Student: How does a binder grip a surface where greasy side chains sit among charged ones, beside backbone that needs hydrogen-bond partners? That is the problem posed by this helix-and-strand site on a bacterial STAS domain-containing protein.

The target sequence is: MKFEIDKQKDKTIFKLESKSLDHTIAADVKAELIFLQKEIDNQFIIDLKDVTKCDSSGLSVLLLSERMEREKNRKLILQNVNPNVMDLMKIARLDRVFNLK

The starting nanobody is: EVQLLESGGGEVQPGGSLRLSCAASGFTFRRYNMSWYRQAPGKQREWVSTIYVSGVTKYAESVKGRFTISRDNAKNTLYLQMSSLRAEDTAVYYCAAKPYFTSPSDSEEYWGQGTLVTVKP

The predicted pose of the binder on its target:
């Protein structure tokens, strides 16, 4: 698992630098997001540009991240979602749950 | 002034153990992801292990199950417990620090001077 966290004045961007968001890294990404989202107080963005593979474990991590922001009256934004991941979200009926950019 | 000072290196027989330490000062240690790297003579520096601010740990395949990275934020110290050492583990081991949050003006990595680990053939 590799990532970068770009903290700006009005937003924080978590850039996942992995080709996959799946059961092989989901627990690590979940632990990192739980820690990060407790530490920030601005708009949270997950950048999925490098992610071309995802499974149900990966989607569950994104759903937890969305719930954490929603409970804080913030909107999680997912950006640069690749077609394969978008297709999985649509099959799982989650494409309307996330704010996509 | 930022300082990373490695210690605990030395000579050891195959199968032996060593514990490396990296004492940090001059920055807010708990806000940095900490890593170990190593460089064998005549070879490129290679990543060994990272412990993130979150506590998540990662290891290179060549050391999984034999090395354990840890940190003590109260003592500003990074550790590497090395076990089942092999000749190919012989290298200078470096401590590195990278900020958890990056910004346009703050992407500095800090490096130690290294500590030599020699595993007798």
């Amino acid at each position: 698992m590799k990532f970068e966290i770009d903290k700006q004045k009005d937003k924080t961007i978590f850039k996942l630098e992995s080709k996959s968001l799946d059961h092989t890294i989901a627990a690590d990404v979940k632990a990192e997001l739980i820690f990060l989202q407790k530490e920030i107080d601005n708009q949270f963005i997950i950048d999925l540009k490098d992610v071309t593979k995802c499974d149900s474990s990966g989607l569950s991590v994104l759903l937890l991240s969305e719930r954490m922001e929603r409970e804080k009256n913030r909107k999680l934004i997912l950006q640069n979602v690749n077609p394969n991941v978008m297709d999985l979200m649509k099959i799982a009926r989650l494409d309307r749950v996330f704010n996509l950019k | 002034e930022v300082q990373l000072l490695e210690s605990g290196g030395g000579e050891v027989q195959p199968g032996g153990s060593l514990r490396l330490s990296c004492a940090a000062s001059g920055f807010t240690f708990r806000r940095y992801n900490m890593s170990w790297y190593r460089q064998a003579p005549g070879k490129q520096r290679e990543w060994v292990s990272t412990i993130y601010v979150s506590g998540v740990t990662k290891y290179a395949e060549s050391v999984k199950g034999r090395f354990t990275i840890s940190r003590d934020n109260a003592k500003n110290t990074l550790y590497l417990q090395m076990s089942s050492l092999r000749a190919e583990d012989t290298a200078v081991y470096y401590c590195a620090a990278k900020p958890y949050f990056t910004s346009p003006s703050d992407s500095e990595e800090y490096w130690g001077q290294g500590t030599l680990v020699t595993v007798k053939p």

Tutor: It has to cover the nonpolar parts without stranding the polar ones. All structures and outcomes here are computed, not measured. Numbering is sequential along each chain, not by an antibody scheme.

Student: The first round is Y52L, in CDR2. The binder's Tyr52 hydrogen-bonds to the backbone of target Met1 and rests against target Phe3. What happens?

Tutor: The variant is a far poorer predicted binder, with no reliable placement on the target. Leucine has neither ring nor hydroxyl, and either loss could matter.

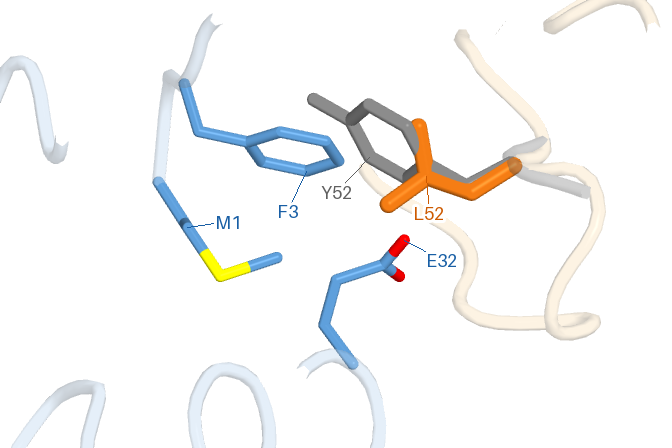
Y52L overlaid on the earlier pose near target Met1 and Phe3, with the old side chain gray, the new one orange and target residues blue. In every panel, a dashed line is a polar contact in that particular model; some don't hold up in repeat predictions, and the text doesn't count them.

Student: What about Y100F, in CDR3? Tyr100 touches the target's Phe3, Ile5, Glu32, Phe35 and Leu36, and hydrogen-bonds to Glu32.

Tutor: It is predicted to diminish binding sharply, and the pose becomes uncertain. Only the hydroxyl is removed, so its bond to Glu32 probably matters in the starting design.

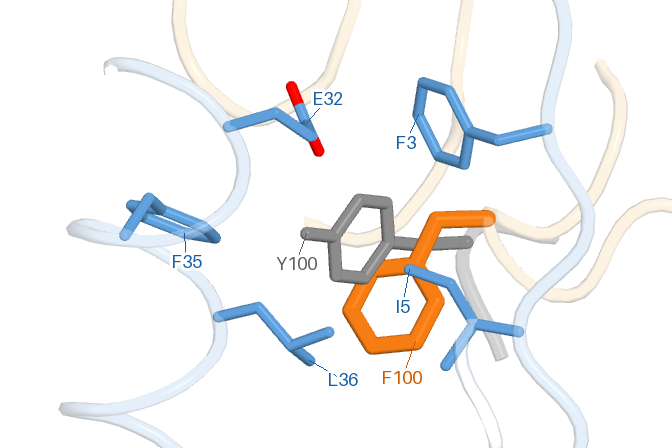
Y100F overlaid on the earlier pose, with target Ile5, Glu32 and Phe35.

Student: And F101V/T102N? In CDR3, Phe101 contacts target Ile5, Lys7, Leu36 and Ile40, while Thr102 pairs its backbone with those of Ile5 and Lys7.

Tutor: Together they are expected to hurt badly. No clear pose emerges, and this round cannot divide the blame.

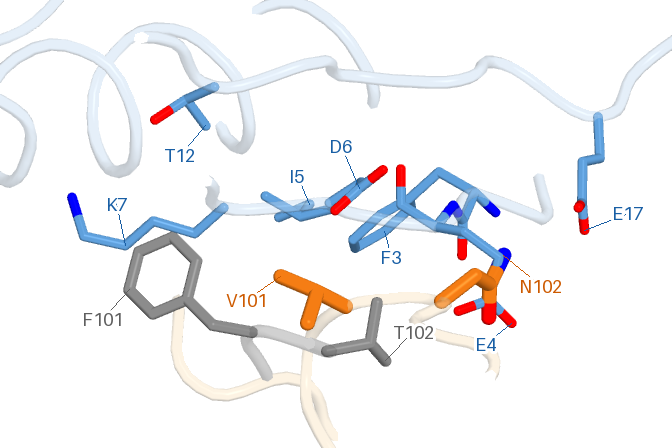
F101V/T102N overlaid on the earlier pose, along target Phe3 to Lys7.

Student: Then F101V alone, changing only the residue against Leu36 and its neighbours on the target?

Tutor: That too is predicted to be very harmful, again without a dependable pose. Valine may be too short to fill this nonpolar patch.

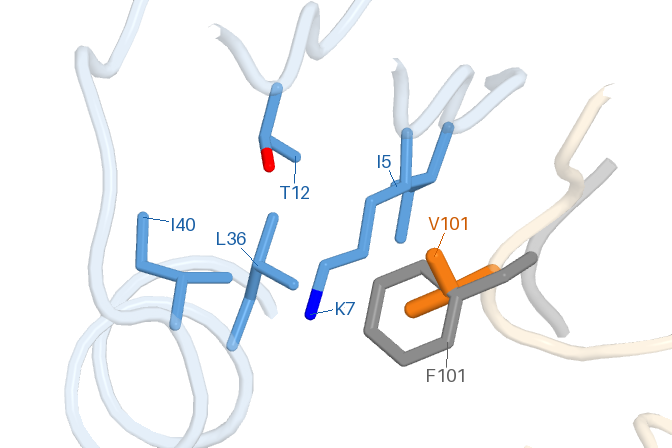
F101V beside target Ile5, Lys7, Leu36 and Ile40.

Student: How does F101R fare at that same patch?

Tutor: The modelled interface deteriorates severely, leaving no contacts to trust. A positive charge is probably unwelcome among hydrophobic residues and beside target Lys7.

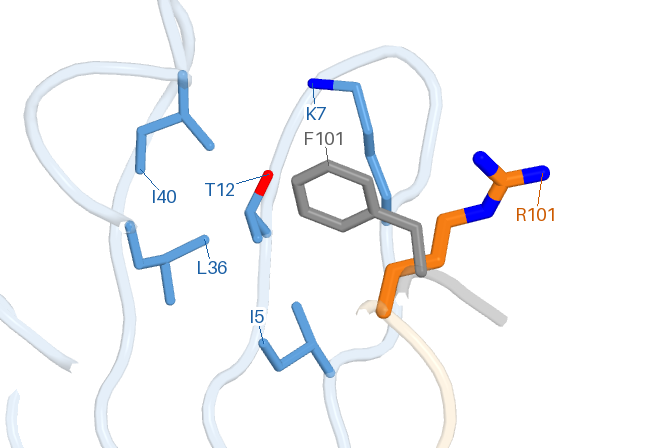
F101R overlaid on the earlier pose, near target Ile5, Lys7 and Leu36.

Student: In CDR2, Ser54 hydrogen-bonds to target Glu32 and touches target Phe35. What does S54F do?

Tutor: It makes a much poorer predicted binder, with no settled pose. Phenylalanine likely adds bulk near the carboxylate while taking away its polar partner.

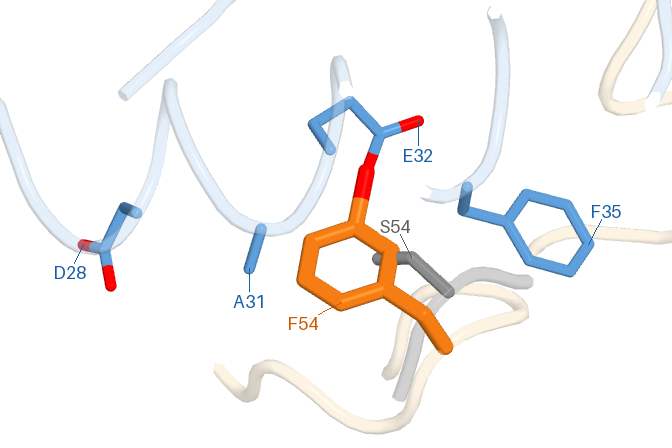
S54F beside target Ala31, Glu32 and Phe35.

Student: And K58H? Lys58, also in CDR2, forms a salt bridge with target Asp28.

Tutor: Predicted binding diminishes greatly, and the placement is unclear. Histidine, shorter and mostly neutral, presumably gives up the bridge without compensation. The starting nanobody remains the best design so far.

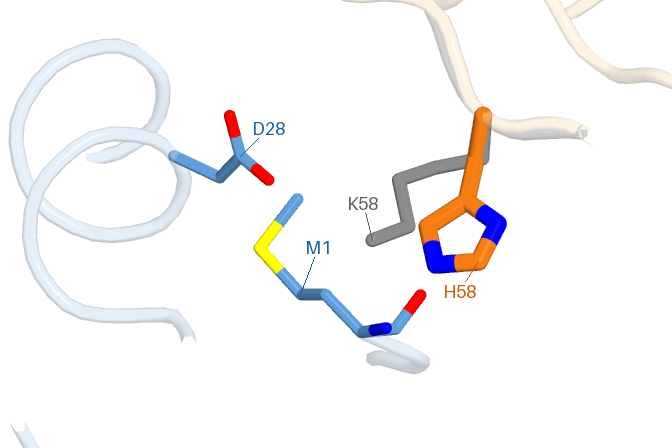
K58H overlaid on the earlier pose, with target Met1 and Asp28.

Student: What about S54R/F101I, changing the serine at target Glu32 and the phenylalanine at the target's Ile5 and Leu36 patch?

Tutor: The pair is predicted to boost binding, and both mutations carry forward. Arg54 forms a salt bridge with Glu32 and lies along target Ala31 and Phe35. Ile101 holds Ile5, Lys7 and Leu36, though not Ile40. Elsewhere, the binder's Tyr52 leaves Phe3, Tyr100 leaves Leu36, and Lys58 loses its bridge. Arginine plausibly suits a helix that is both acidic and greasy, but neither mutation can be credited alone.

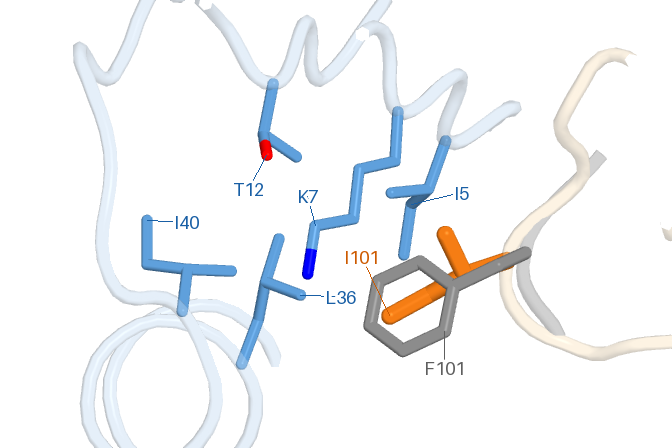
F101I beside target Ile5, Lys7, Leu36 and Ile40.

Student: From there, R54K/P104W? Arg54 has that bridge to Glu32, and Pro104 in CDR3 only grazes target Lys7.

Tutor: This is expected to hurt a great deal, and it yields no convincing pose. Lysine may not reproduce arginine's broad, flat contact, or tryptophan may disturb a loop shaped by proline.

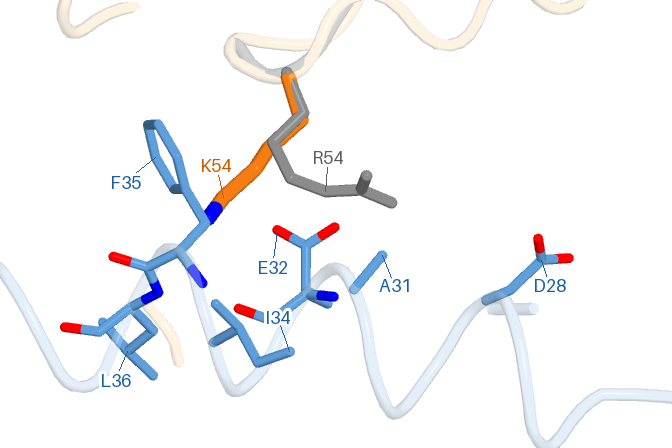
R54K overlaid on the earlier pose, with target Ala31, Glu32 and Phe35.

Student: And K58N? In the best design so far, Lys58 hardly reaches target Met1.

Tutor: The modelled interface improves, so the mutation stays. Asn58 hydrogen-bonds to the Met1 backbone and touches target Lys2, while the binder's Tyr52 regains Phe3 and bonds to its backbone. Unlike in the histidine round, there is no salt bridge to lose, and a short amide seems to suit the target's nearby backbone.

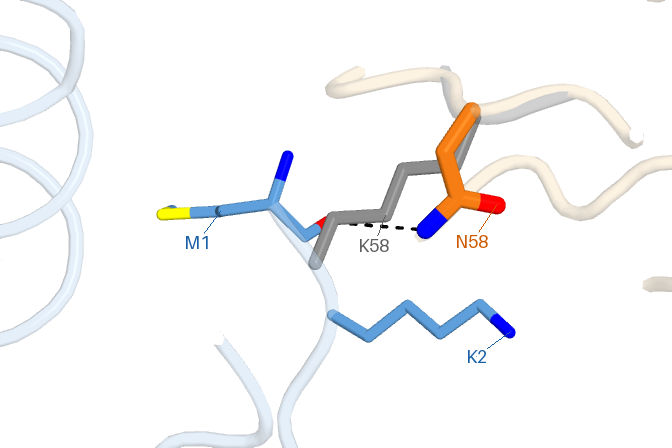
K58N near target Met1 and Lys2, with the old binder overlaid on the new pose.

Student: What does I101Y do, where isoleucine sits against target Ile5, Lys7 and Leu36?

Tutor: It gives a far poorer predicted binder. Tyrosine touches the same residues, and the binder's Pro104 gains contact with target Gln8, so the contacts don't explain the drop.

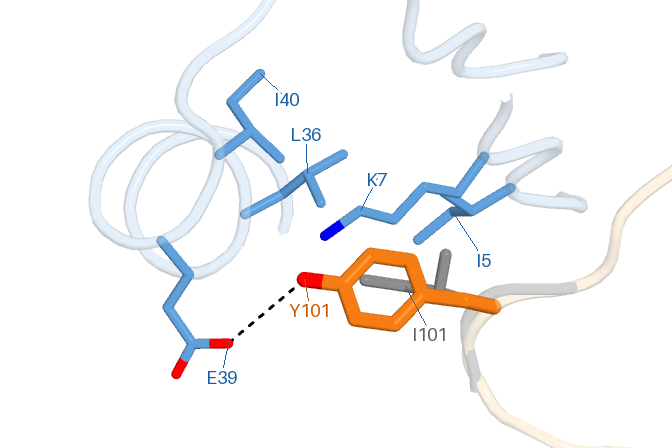
I101Y beside target Ile5, Lys7, Leu36 and Glu39.

Student: And V56Y? Val56 in CDR2 now leans on target Met1.

Tutor: That is predicted to be helpful, and it joins the best design so far. Tyr56 keeps Met1, hydrogen-bonds to its backbone and reaches target Asp28. These gains apparently outweigh the loss of the bond between the binder's Tyr100 and target Glu32.

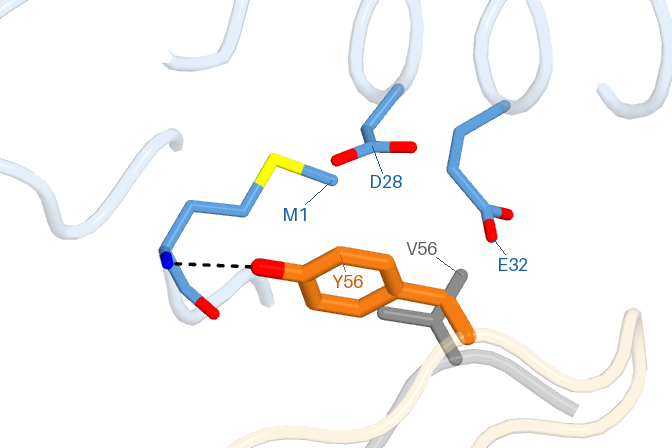
V56Y beside target Met1, Asp28 and Glu32.

Student: How about R54Y, replacing the arginine that spans target Ala31, Glu32 and Phe35?

Tutor: The modelled interface deteriorates markedly. Tyr54 touches Glu32 and Phe35 but loses Ala31 and the salt bridge. The binder's Tyr100 recovers its bond to Glu32, which seemingly cannot replace the charge pairing.

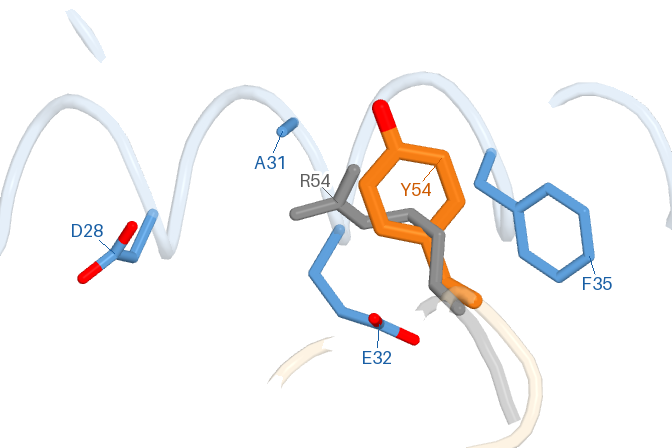
R54Y beside target Ala31, Glu32 and Phe35.

Student: And Y100W/I101E? Tyr100 now touches target Ile5 and Phe35, and Ile101 touches target Ile5, Lys7 and Leu36.

Tutor: The combination is predicted to be very harmful, and no credible pose remains. Tryptophan may be too bulky, or glutamate too costly to bury; their effects can't be separated.

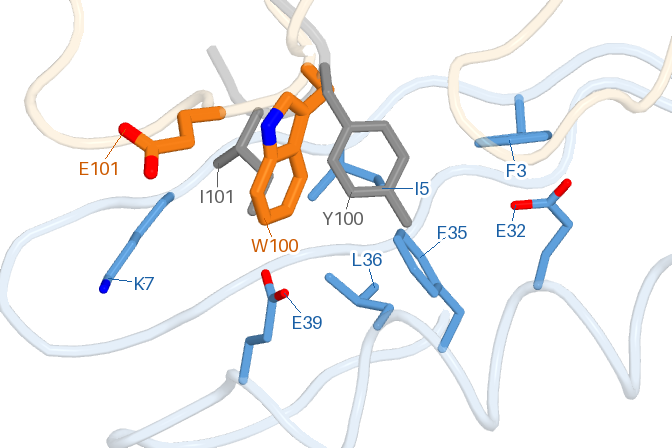
Y100W/I101E overlaid on the earlier pose, with target Ile5, Lys7, Phe35 and Leu36.

Student: What of Y56Q/S103R? Tyr56 contacts target Met1 and Asp28, while Ser103 in CDR3 just brushes target Lys7.

Tutor: They are predicted to diminish binding steeply. Gln56 keeps its Met1 contacts but loses Asp28, and Arg103 presses a positive charge against Lys7. Either could be responsible, even though the binder's Tyr100 regains its bond to Glu32.

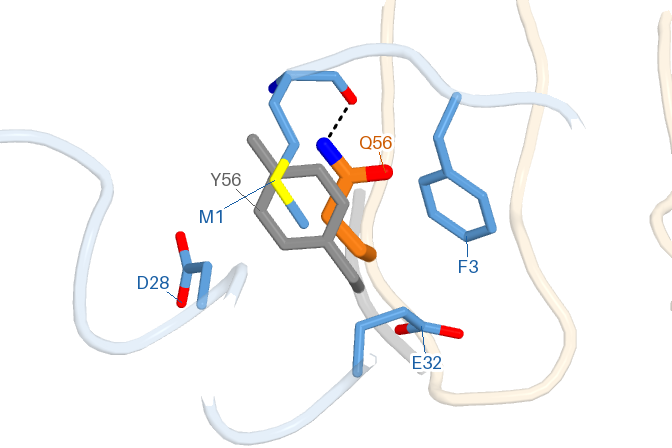
Y56Q beside target Met1, Phe3 and Asp28.

Student: And R54K/S103M, at the arginine bridging to Glu32 and the same serine near Lys7?

Tutor: The result is a much poorer predicted binder, with no well-defined pose. Both variants containing Lys54 fare badly, which casts suspicion on lysine, but each carries a second mutation.

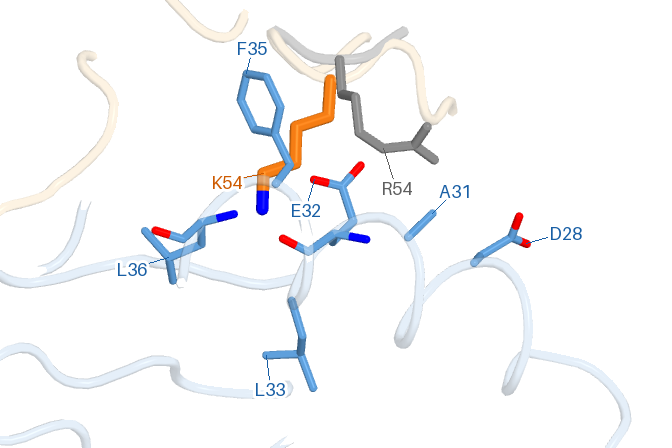
R54K overlaid on the earlier pose, near target Asp28, Glu32 and Phe35.

Student: Which design comes out best overall?

Tutor: The one carrying S54R/V56Y/K58N/F101I. It is a far better predicted binder than the start, with a confidently modelled interface.

Its sequence is: EVQLLESGGGEVQPGGSLRLSCAASGFTFRRYNMSWYRQAPGKQREWVSTIYVRGYTNYAESVKGRFTISRDNAKNTLYLQMSSLRAEDTAVYYCAAKPYITSPSDSEEYWGQGTLVTVKP

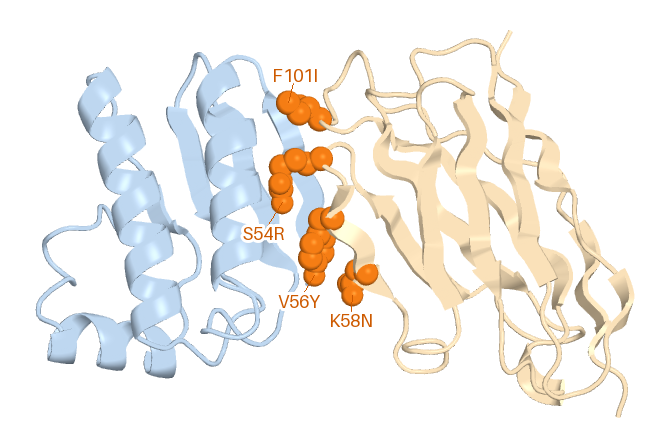
The final complex, with the target pale blue, the binder pale orange and side chains that differ from the start as orange spheres.

Student: So what does this target want from a binder?

Tutor: On the target's helix, the predictions favor the binder's Arg54, which pairs with Glu32 and joins Val53 and Tyr100 around Phe35. At the target's N-terminus, they favor side chains that hydrogen-bond to backbone: Tyr56 and Asn58 to Met1, and Tyr52 to Phe3, with framework Trp47 against Lys2. Along the strand, the binder's Lys98 pairs with Glu4, and Thr102 makes backbone bonds to Ile5 and Lys7. Binder position 101 appears to need a fully nonpolar side chain larger than valine, such as isoleucine or phenylalanine.

The predictions discourage aromatic rings at binder position 54, charged or hydroxyl-bearing side chains at 101, and trimming the tyrosines at 52 and 100. Lysine at 54 and a positive charge beside target Lys7 also look unfavorable, though the evidence at 54 and 103 comes only from paired mutations.